User: The target is dihydrofolate reductase from Lactobacillaceae: MLSLIWAEDANHLIGANGQLPWHLPADAKYFRQQTTGHTIIMGKQTWLSIGRPLPKRTNIVLSASLPSVDGVIMMRSLAGLTAYIHDHEEEDLFVIGGVRLYEALLPLADQLLITRIDATFAGDTTMPAIDTTVWQLADVQAHAADEKNQWPYRFETYRRRK
The starting design is an 84-residue minibinder: MEFPPVWENARELGLEEIEKEYGIDEDDVEVVWANYEPIGKYITRFKFEFYYEDENGEYDFHVQVLGNKKTGEVKLAYFKMKKV

A model of the two together, with the target as the first chain:
Amino acid sequence: MLSLIWAEDANHLIGANGQLPWHLPADAKYFRQQTTGHTIIMGKQTWLSIGRPLPKRTNIVLSASLPSVDGVIMMRSLAGLTAYIHDHEEEDLFVIGGVRLYEALLPLADQLLITRIDATFAGDTTMPAIDTTVWQLADVQAHAADEKNQWPYRFETYRRRK
Amino acid sequence: MEFPPVWENARELGLEEIEKEYGIDEDDVEVVWANYEPIGKYITRFKFEFYYEDENGEYDFHVQVLGNKKTGEVKLAYFKMKKV
């Protein structure tokens, strides 16, 4: 199953200057809970942001130019990555960013895991609104702000309509 | 958008400090959040949150590193561990 996972603000913002404009520990925990023990797929800029493989996950990076890295499966083309996804369709695979990779792999995705943050931030990177003729909202987990999580947020699960 | 110069050195200094102080293998540590703030012509403050868990519990590390983009030098400015 191929999932895309991201967090966005009320205006579909997912980044500012290559980083998250918010600090939301509950989202970090949710991300870790969903992806641990599975495969994560990321683009070059997302890899450079974290700089090390995330533990207890198979790490795949799409880059034609980065050197090979211990603990990382380096994919050199989108075609190679697509073949890998097809050959591993019985596994849980998570695309973790960035925007160009989300857009490229959205046609292949079975599931979207979207954290909605009930706030607006300044930034330069957005996702398009979800096409609800293609994607059905299957689950919602809503949370109020708390001491560690400054804004209300919800975890939404979308599945492709059949 | 490119990351500031010395970004990698700052992250590695944070991971090295975690291993030095707590004996935690840096390959078992997750980078959860990172940000930076220019504070001078050549000086950037890097802020990291790292995560680790084992049989004893879950641990957050809050680390700040000052990086000099002219010299490439990095210096630990803040380090705190908090059990979750």
How does it sit on the target?

Reply: The binder's opening loop and first helix lie against target residues L48 to R52, and binder E12, E26 and D27 form salt bridges with that R52. Its first two strands reach target Q19, W22 and H23 on one side, and R32, L54, P55 and R57 on the other. All structures and binding effects here are computed, not measured.

User: Does replacing Y with W at binder position 36, along with K to E at 82, improve binding?

Reply: Yes, predicted binding improves. In the first strand, W36 keeps the tyrosine's packing against target Q19 and adds a backbone hydrogen bond to it. Position 82 has no steady contact before or after, so W36 is the likelier contributor, though neither replacement is tested alone. This design becomes the current lead.

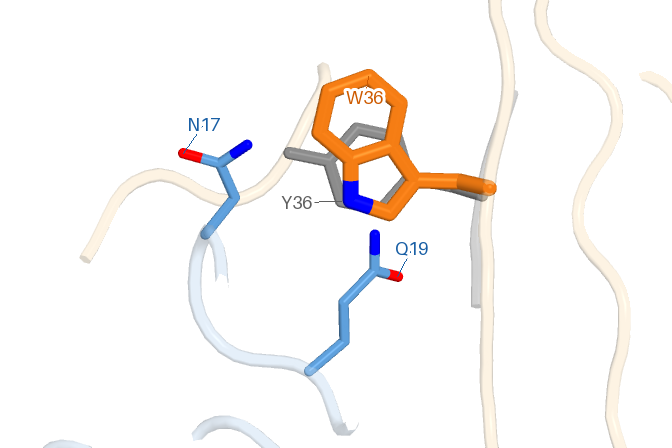
Y to W at position 36 beside target N17 and Q19, with the old side chain gray, the new one orange and target residues blue. These views use one predicted model apiece and draw its polar contacts as dashes; the text counts only contacts that most of the models share.

User: With R to E at position 11, is binding tightened or loosened?

Reply: Loosened greatly, the prediction suggests. R11, in the first helix, rests against target G51, while the variant has no reliable pose. A shorter, negative side chain may suit this stretch of target backbone poorly.

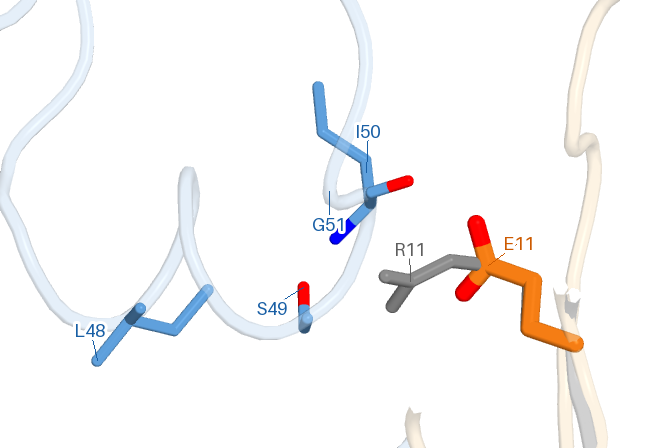
R to E at position 11, overlaid on the earlier pose near target L48 to G51.

User: Describe the change in affinity from V to Q at position 32, W to N at 33 and E to Q at 49.

Reply: Predicted affinity falls. Binder W33 hydrogen-bonds to the backbone of target W22 and packs against H23, whereas N33 only grazes target L20 and W22. Binder Q49 keeps the hydrogen bond to H23 and position 32 stays peripheral, so losing the large ring is the most plausible cause.

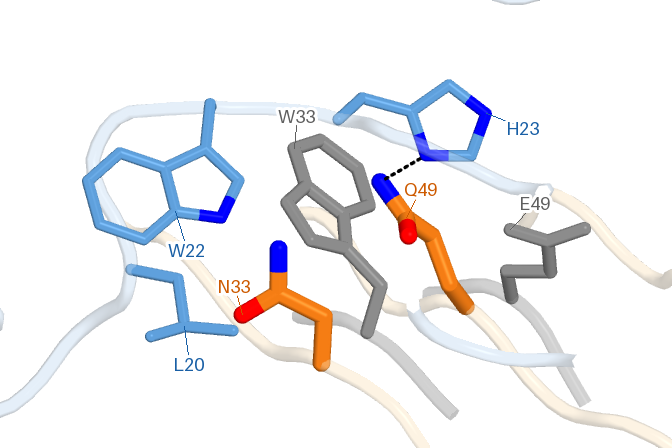
W to N at position 33 and E to Q at 49, with target L20, W22 and H23.

User: Do E to Q at position 30 and Y to N at 51 leave binding unchanged?

Reply: No, modelled binding drops sharply. In the current lead, E30 forms a salt bridge with target R57 and lies against L54 and P55, while binder Y51 leans on target R32. The variant cannot be placed with confidence. The lost charge, the lost ring or both could be responsible.

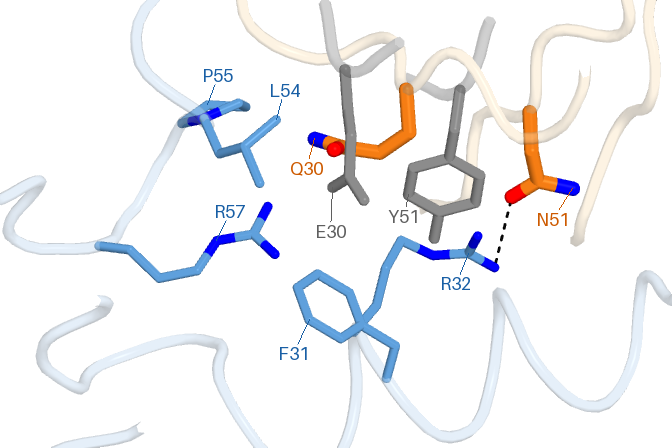
E to Q at position 30 and Y to N at 51, with target R32, L54, P55 and R57.

User: Do E to Y at position 12 and D to I at 28 improve binding?

Reply: No, predicted binding is far worse, and no dependable pose emerges. Binder E12 pairs with target R52 from the helix, while loop residue D28 only brushes target P55. Removing the salt bridge is a likely cost, though isoleucine might also disturb the loop.

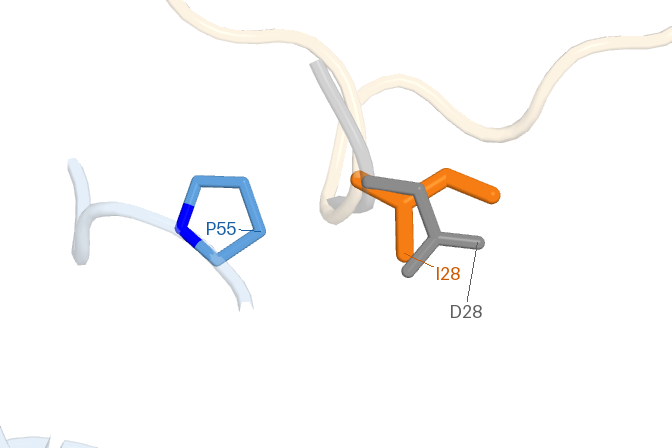
D to I at position 28 beside target P55.

User: With E to I at position 53, is binding tightened or loosened?

Reply: Much loosened, going by the prediction. E53, in the binder's second strand, forms a salt bridge with target K56. Isoleucine cannot pair with lysine, and the pose becomes uncertain. As this is the only replacement, it suggests that the acid matters.

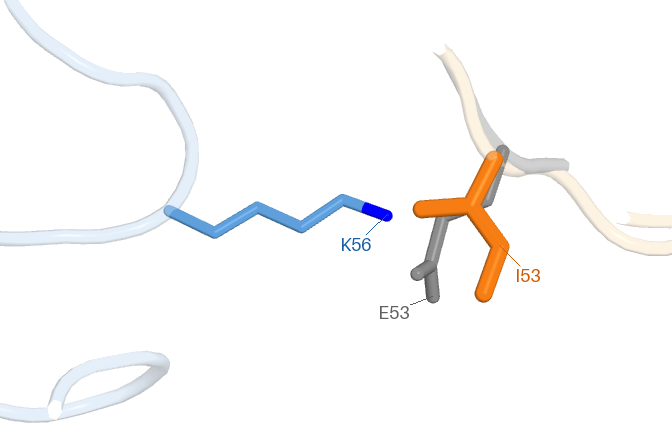
E to I at position 53 beside target K56.

User: What happens to affinity with E to Y at position 30 and W to N at 36?

Reply: Predicted affinity falls steeply, leaving no trustworthy pose. The design gives up both the acid that pairs with target R57 and the ring that covers target Q19, and their effects cannot be separated.

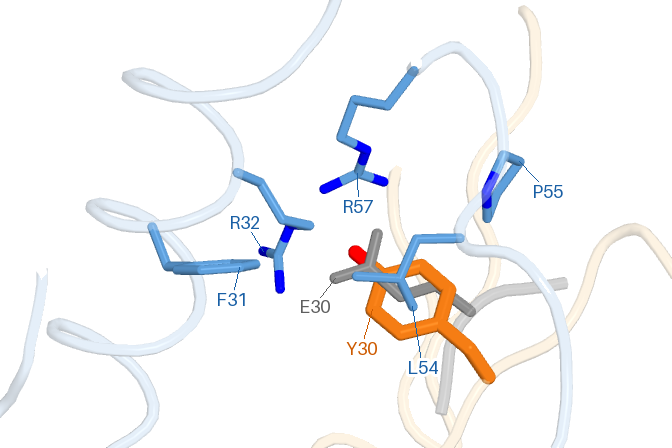
E to Y at position 30 among target F31, R32, L54, P55 and R57.

User: Do V to Y at position 31 and W to Y at 33 leave binding unchanged?

Reply: Yes, predicted binding is about the same. Binder Y31 packs against target S49 and I50, where valine hardly reaches the surface. Binder Y33 lies against target W22 and H23 but lacks tryptophan's hydrogen bond. Elsewhere, binder R11 gains a hydrogen bond to the target's S49 backbone, and E30 a salt bridge to target R32. Gains and losses may cancel, and the current lead stays.

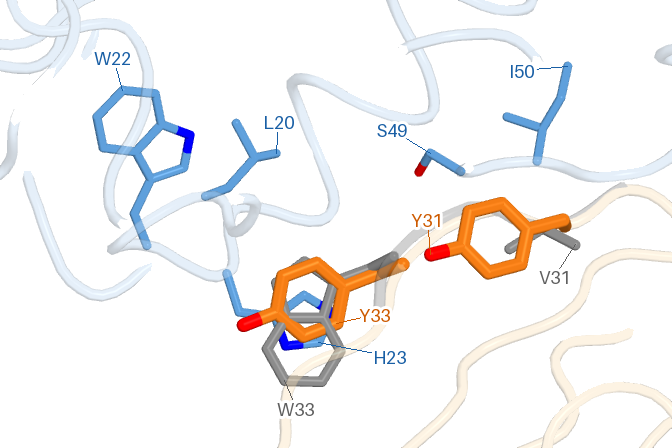
W to Y at position 33 and V to Y at 31, with target W22, H23, S49 and I50.

User: Do W to Y at position 7 and V to T at 32 improve binding?

Reply: Yes, computed binding improves. In the helix, W7 only skims target L48 and S49, but Y7 packs against S49 and hydrogen-bonds to its backbone. Binder R11 also gains hydrogen bonds to the backbone of both residues, while T32 remains marginal. Tyrosine may seat the helix better, though it is not tested alone. Both replacements join the current lead.

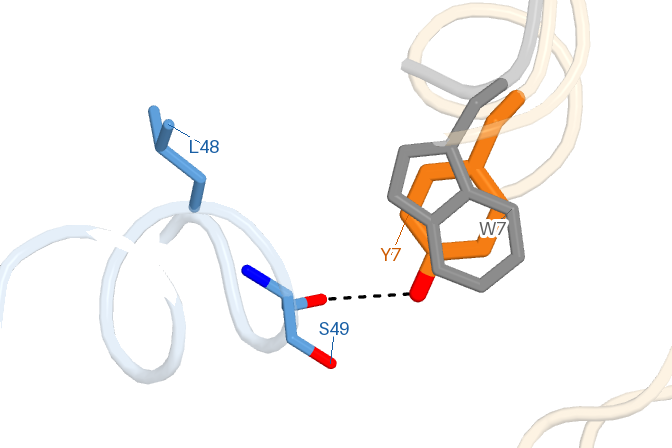
W to Y at position 7 beside target L48 and S49.

User: With R to T at position 11, is binding tightened or loosened?

Reply: Loosened considerably, as modelled. Binder R11 hydrogen-bonds to the backbone of target L48 and S49 and rests on I50, whereas T11 holds no steady contact. Binder Y7 and W36 lose their hydrogen bonds too, although M1 gains one to target Q45. Since glutamate also fares badly here, arginine's reach and hydrogen-bond donors appear important.

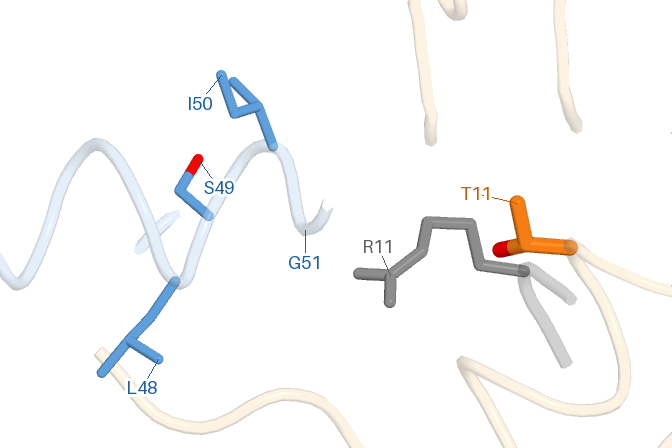
R to T at position 11 near target L48 to G51.

User: Describe the change in affinity from M to Y at position 1, W to T at 36 and E to K at 82.

Reply: Predicted affinity falls a long way. In the current lead, M1 touches target G18, W36 engages target Q19, and E82 now forms a salt bridge with target K148. Lysine at 82 could repel that partner and threonine offers less packing surface, but with no reliable pose the cause remains open.

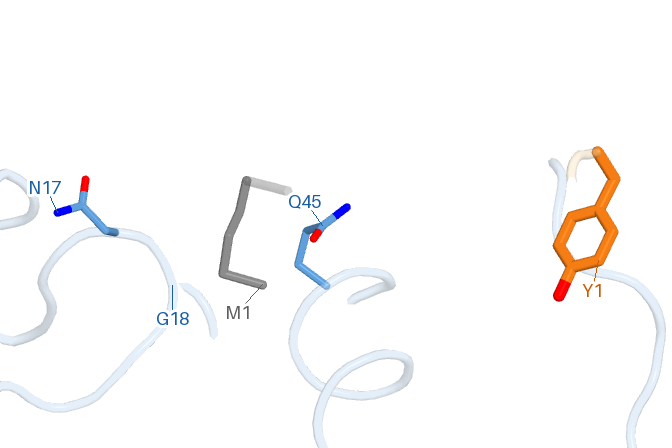
M to Y at position 1, overlaid on the earlier pose near target N17, G18 and Q45.

User: Do R to E at position 11 and V to F at 29 leave binding unchanged?

Reply: No, expected binding goes down heavily, with no convincing pose. Glutamate cannot donate arginine's hydrogen bonds to the backbone of target L48 and S49, consistent with the other replacements at 11. Binder V29 has only a glancing contact with target P55, and phenylalanine's own effect is unknown.

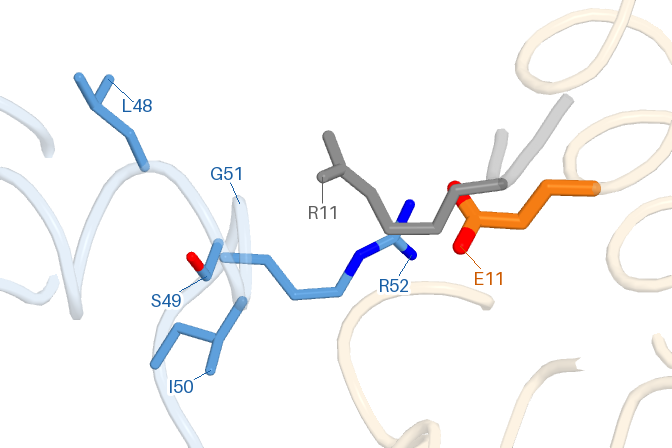
R to E at position 11 near target L48 to R52.

User: Does E to P at position 26 improve binding?

Reply: Yes, predicted binding improves. Binder E26 forms a salt bridge with target R52, which P26 scarcely touches, so the contacts do not explain the gain. Proline may stiffen this loop in a useful shape. It is carried into the current lead.

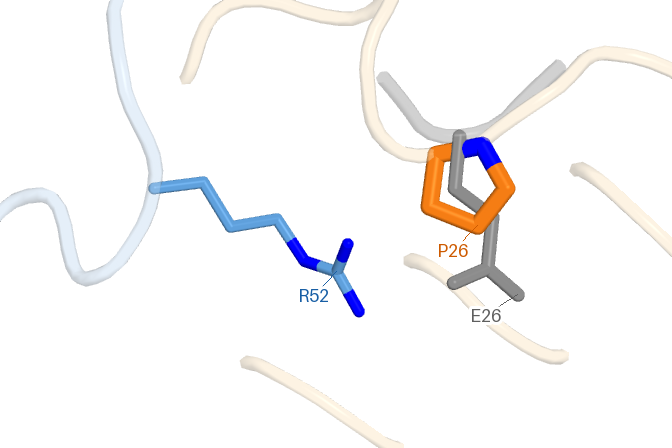
E to P at position 26 beside target R52.

User: With F to L at position 3, D to N at 27 and E to D at 49, is binding tightened or loosened?

Reply: Tightened, by the look of the prediction. Binder L3 packs against target L48 and S49 as phenylalanine does. N27 trades a salt bridge with target R52 for a hydrogen bond, and D49 keeps its hydrogen bond to target H23 but loses the packing. None of this clearly accounts for the gain. All three enter the current lead.

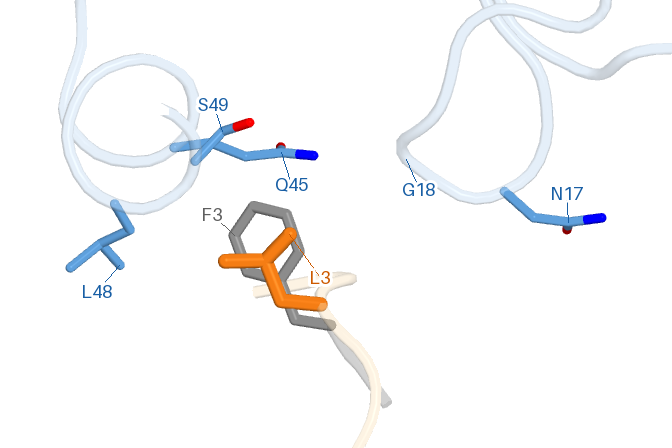
F to L at position 3 near target N17, G18, Q45, L48 and S49.

User: How does affinity change with Y to N at position 7 and E to W at 30?

Reply: Predicted affinity falls sharply. Binder N7 loses tyrosine's hold on target S49, R11 loses its hydrogen bonds to the target backbone, and L3 slips off target L48. W30 packs against target F31, R32, L54 and P55 but cannot form the salt bridge to R57. That packing and a new salt bridge from binder E58 to target R32 apparently fail to compensate.

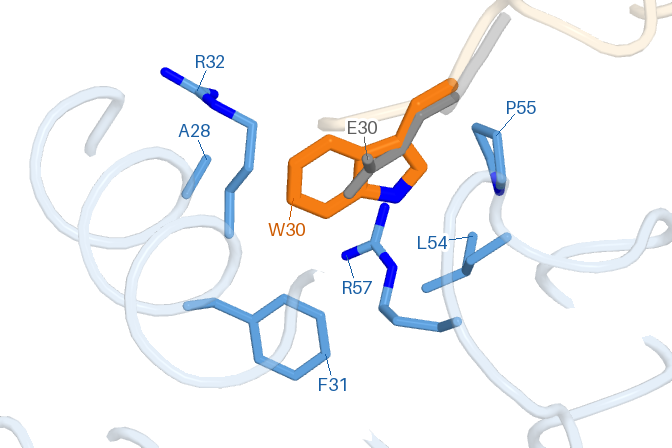
E to W at position 30 among target F31, R32, L54, P55 and R57.

User: Which design ranks best overall?

Reply: The best is the current lead: MELPPVYENARELGLEEIEKEYGIDPNDVEVTWANWEPIGKYITRFKFDFYYEDENGEYDFHVQVLGNKKTGEVKLAYFKMEKV
It carries L3, Y7, P26, N27, T32, W36, D49 and E82. Its predicted binding is far better than the starting design's, and its interface is modelled with confidence.

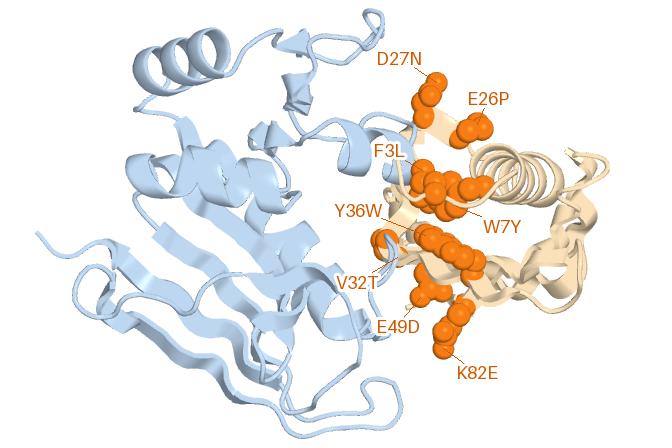
The whole final complex, with the target pale blue, the binder pale orange and side chains that differ from the start as orange spheres.

User: What does this target want from a binder?

Reply: The predictions most clearly favor arginine at binder position 11, donating hydrogen bonds to the backbone of target L48 and S49, and an acid at 53 facing target K56. Combined replacements also point to acids at 30 and 12, opposite target R57 and R52, and perhaps at 82, opposite target K148. Not every salt bridge is needed, since proline is preferred at 26 and neutral asparagine is accepted at 27.

Around these charges, the predictions favor aromatic residues that both pack and hydrogen-bond, again judging from combined replacements: tyrosine at 7 against target S49, tryptophan at 33 against target W22 and H23, and tryptophan at 36 against target Q19. They argue against trading those rings for small polar side chains, shortening or reversing the charge of R11, and removing the acids at 12, 30 or 53.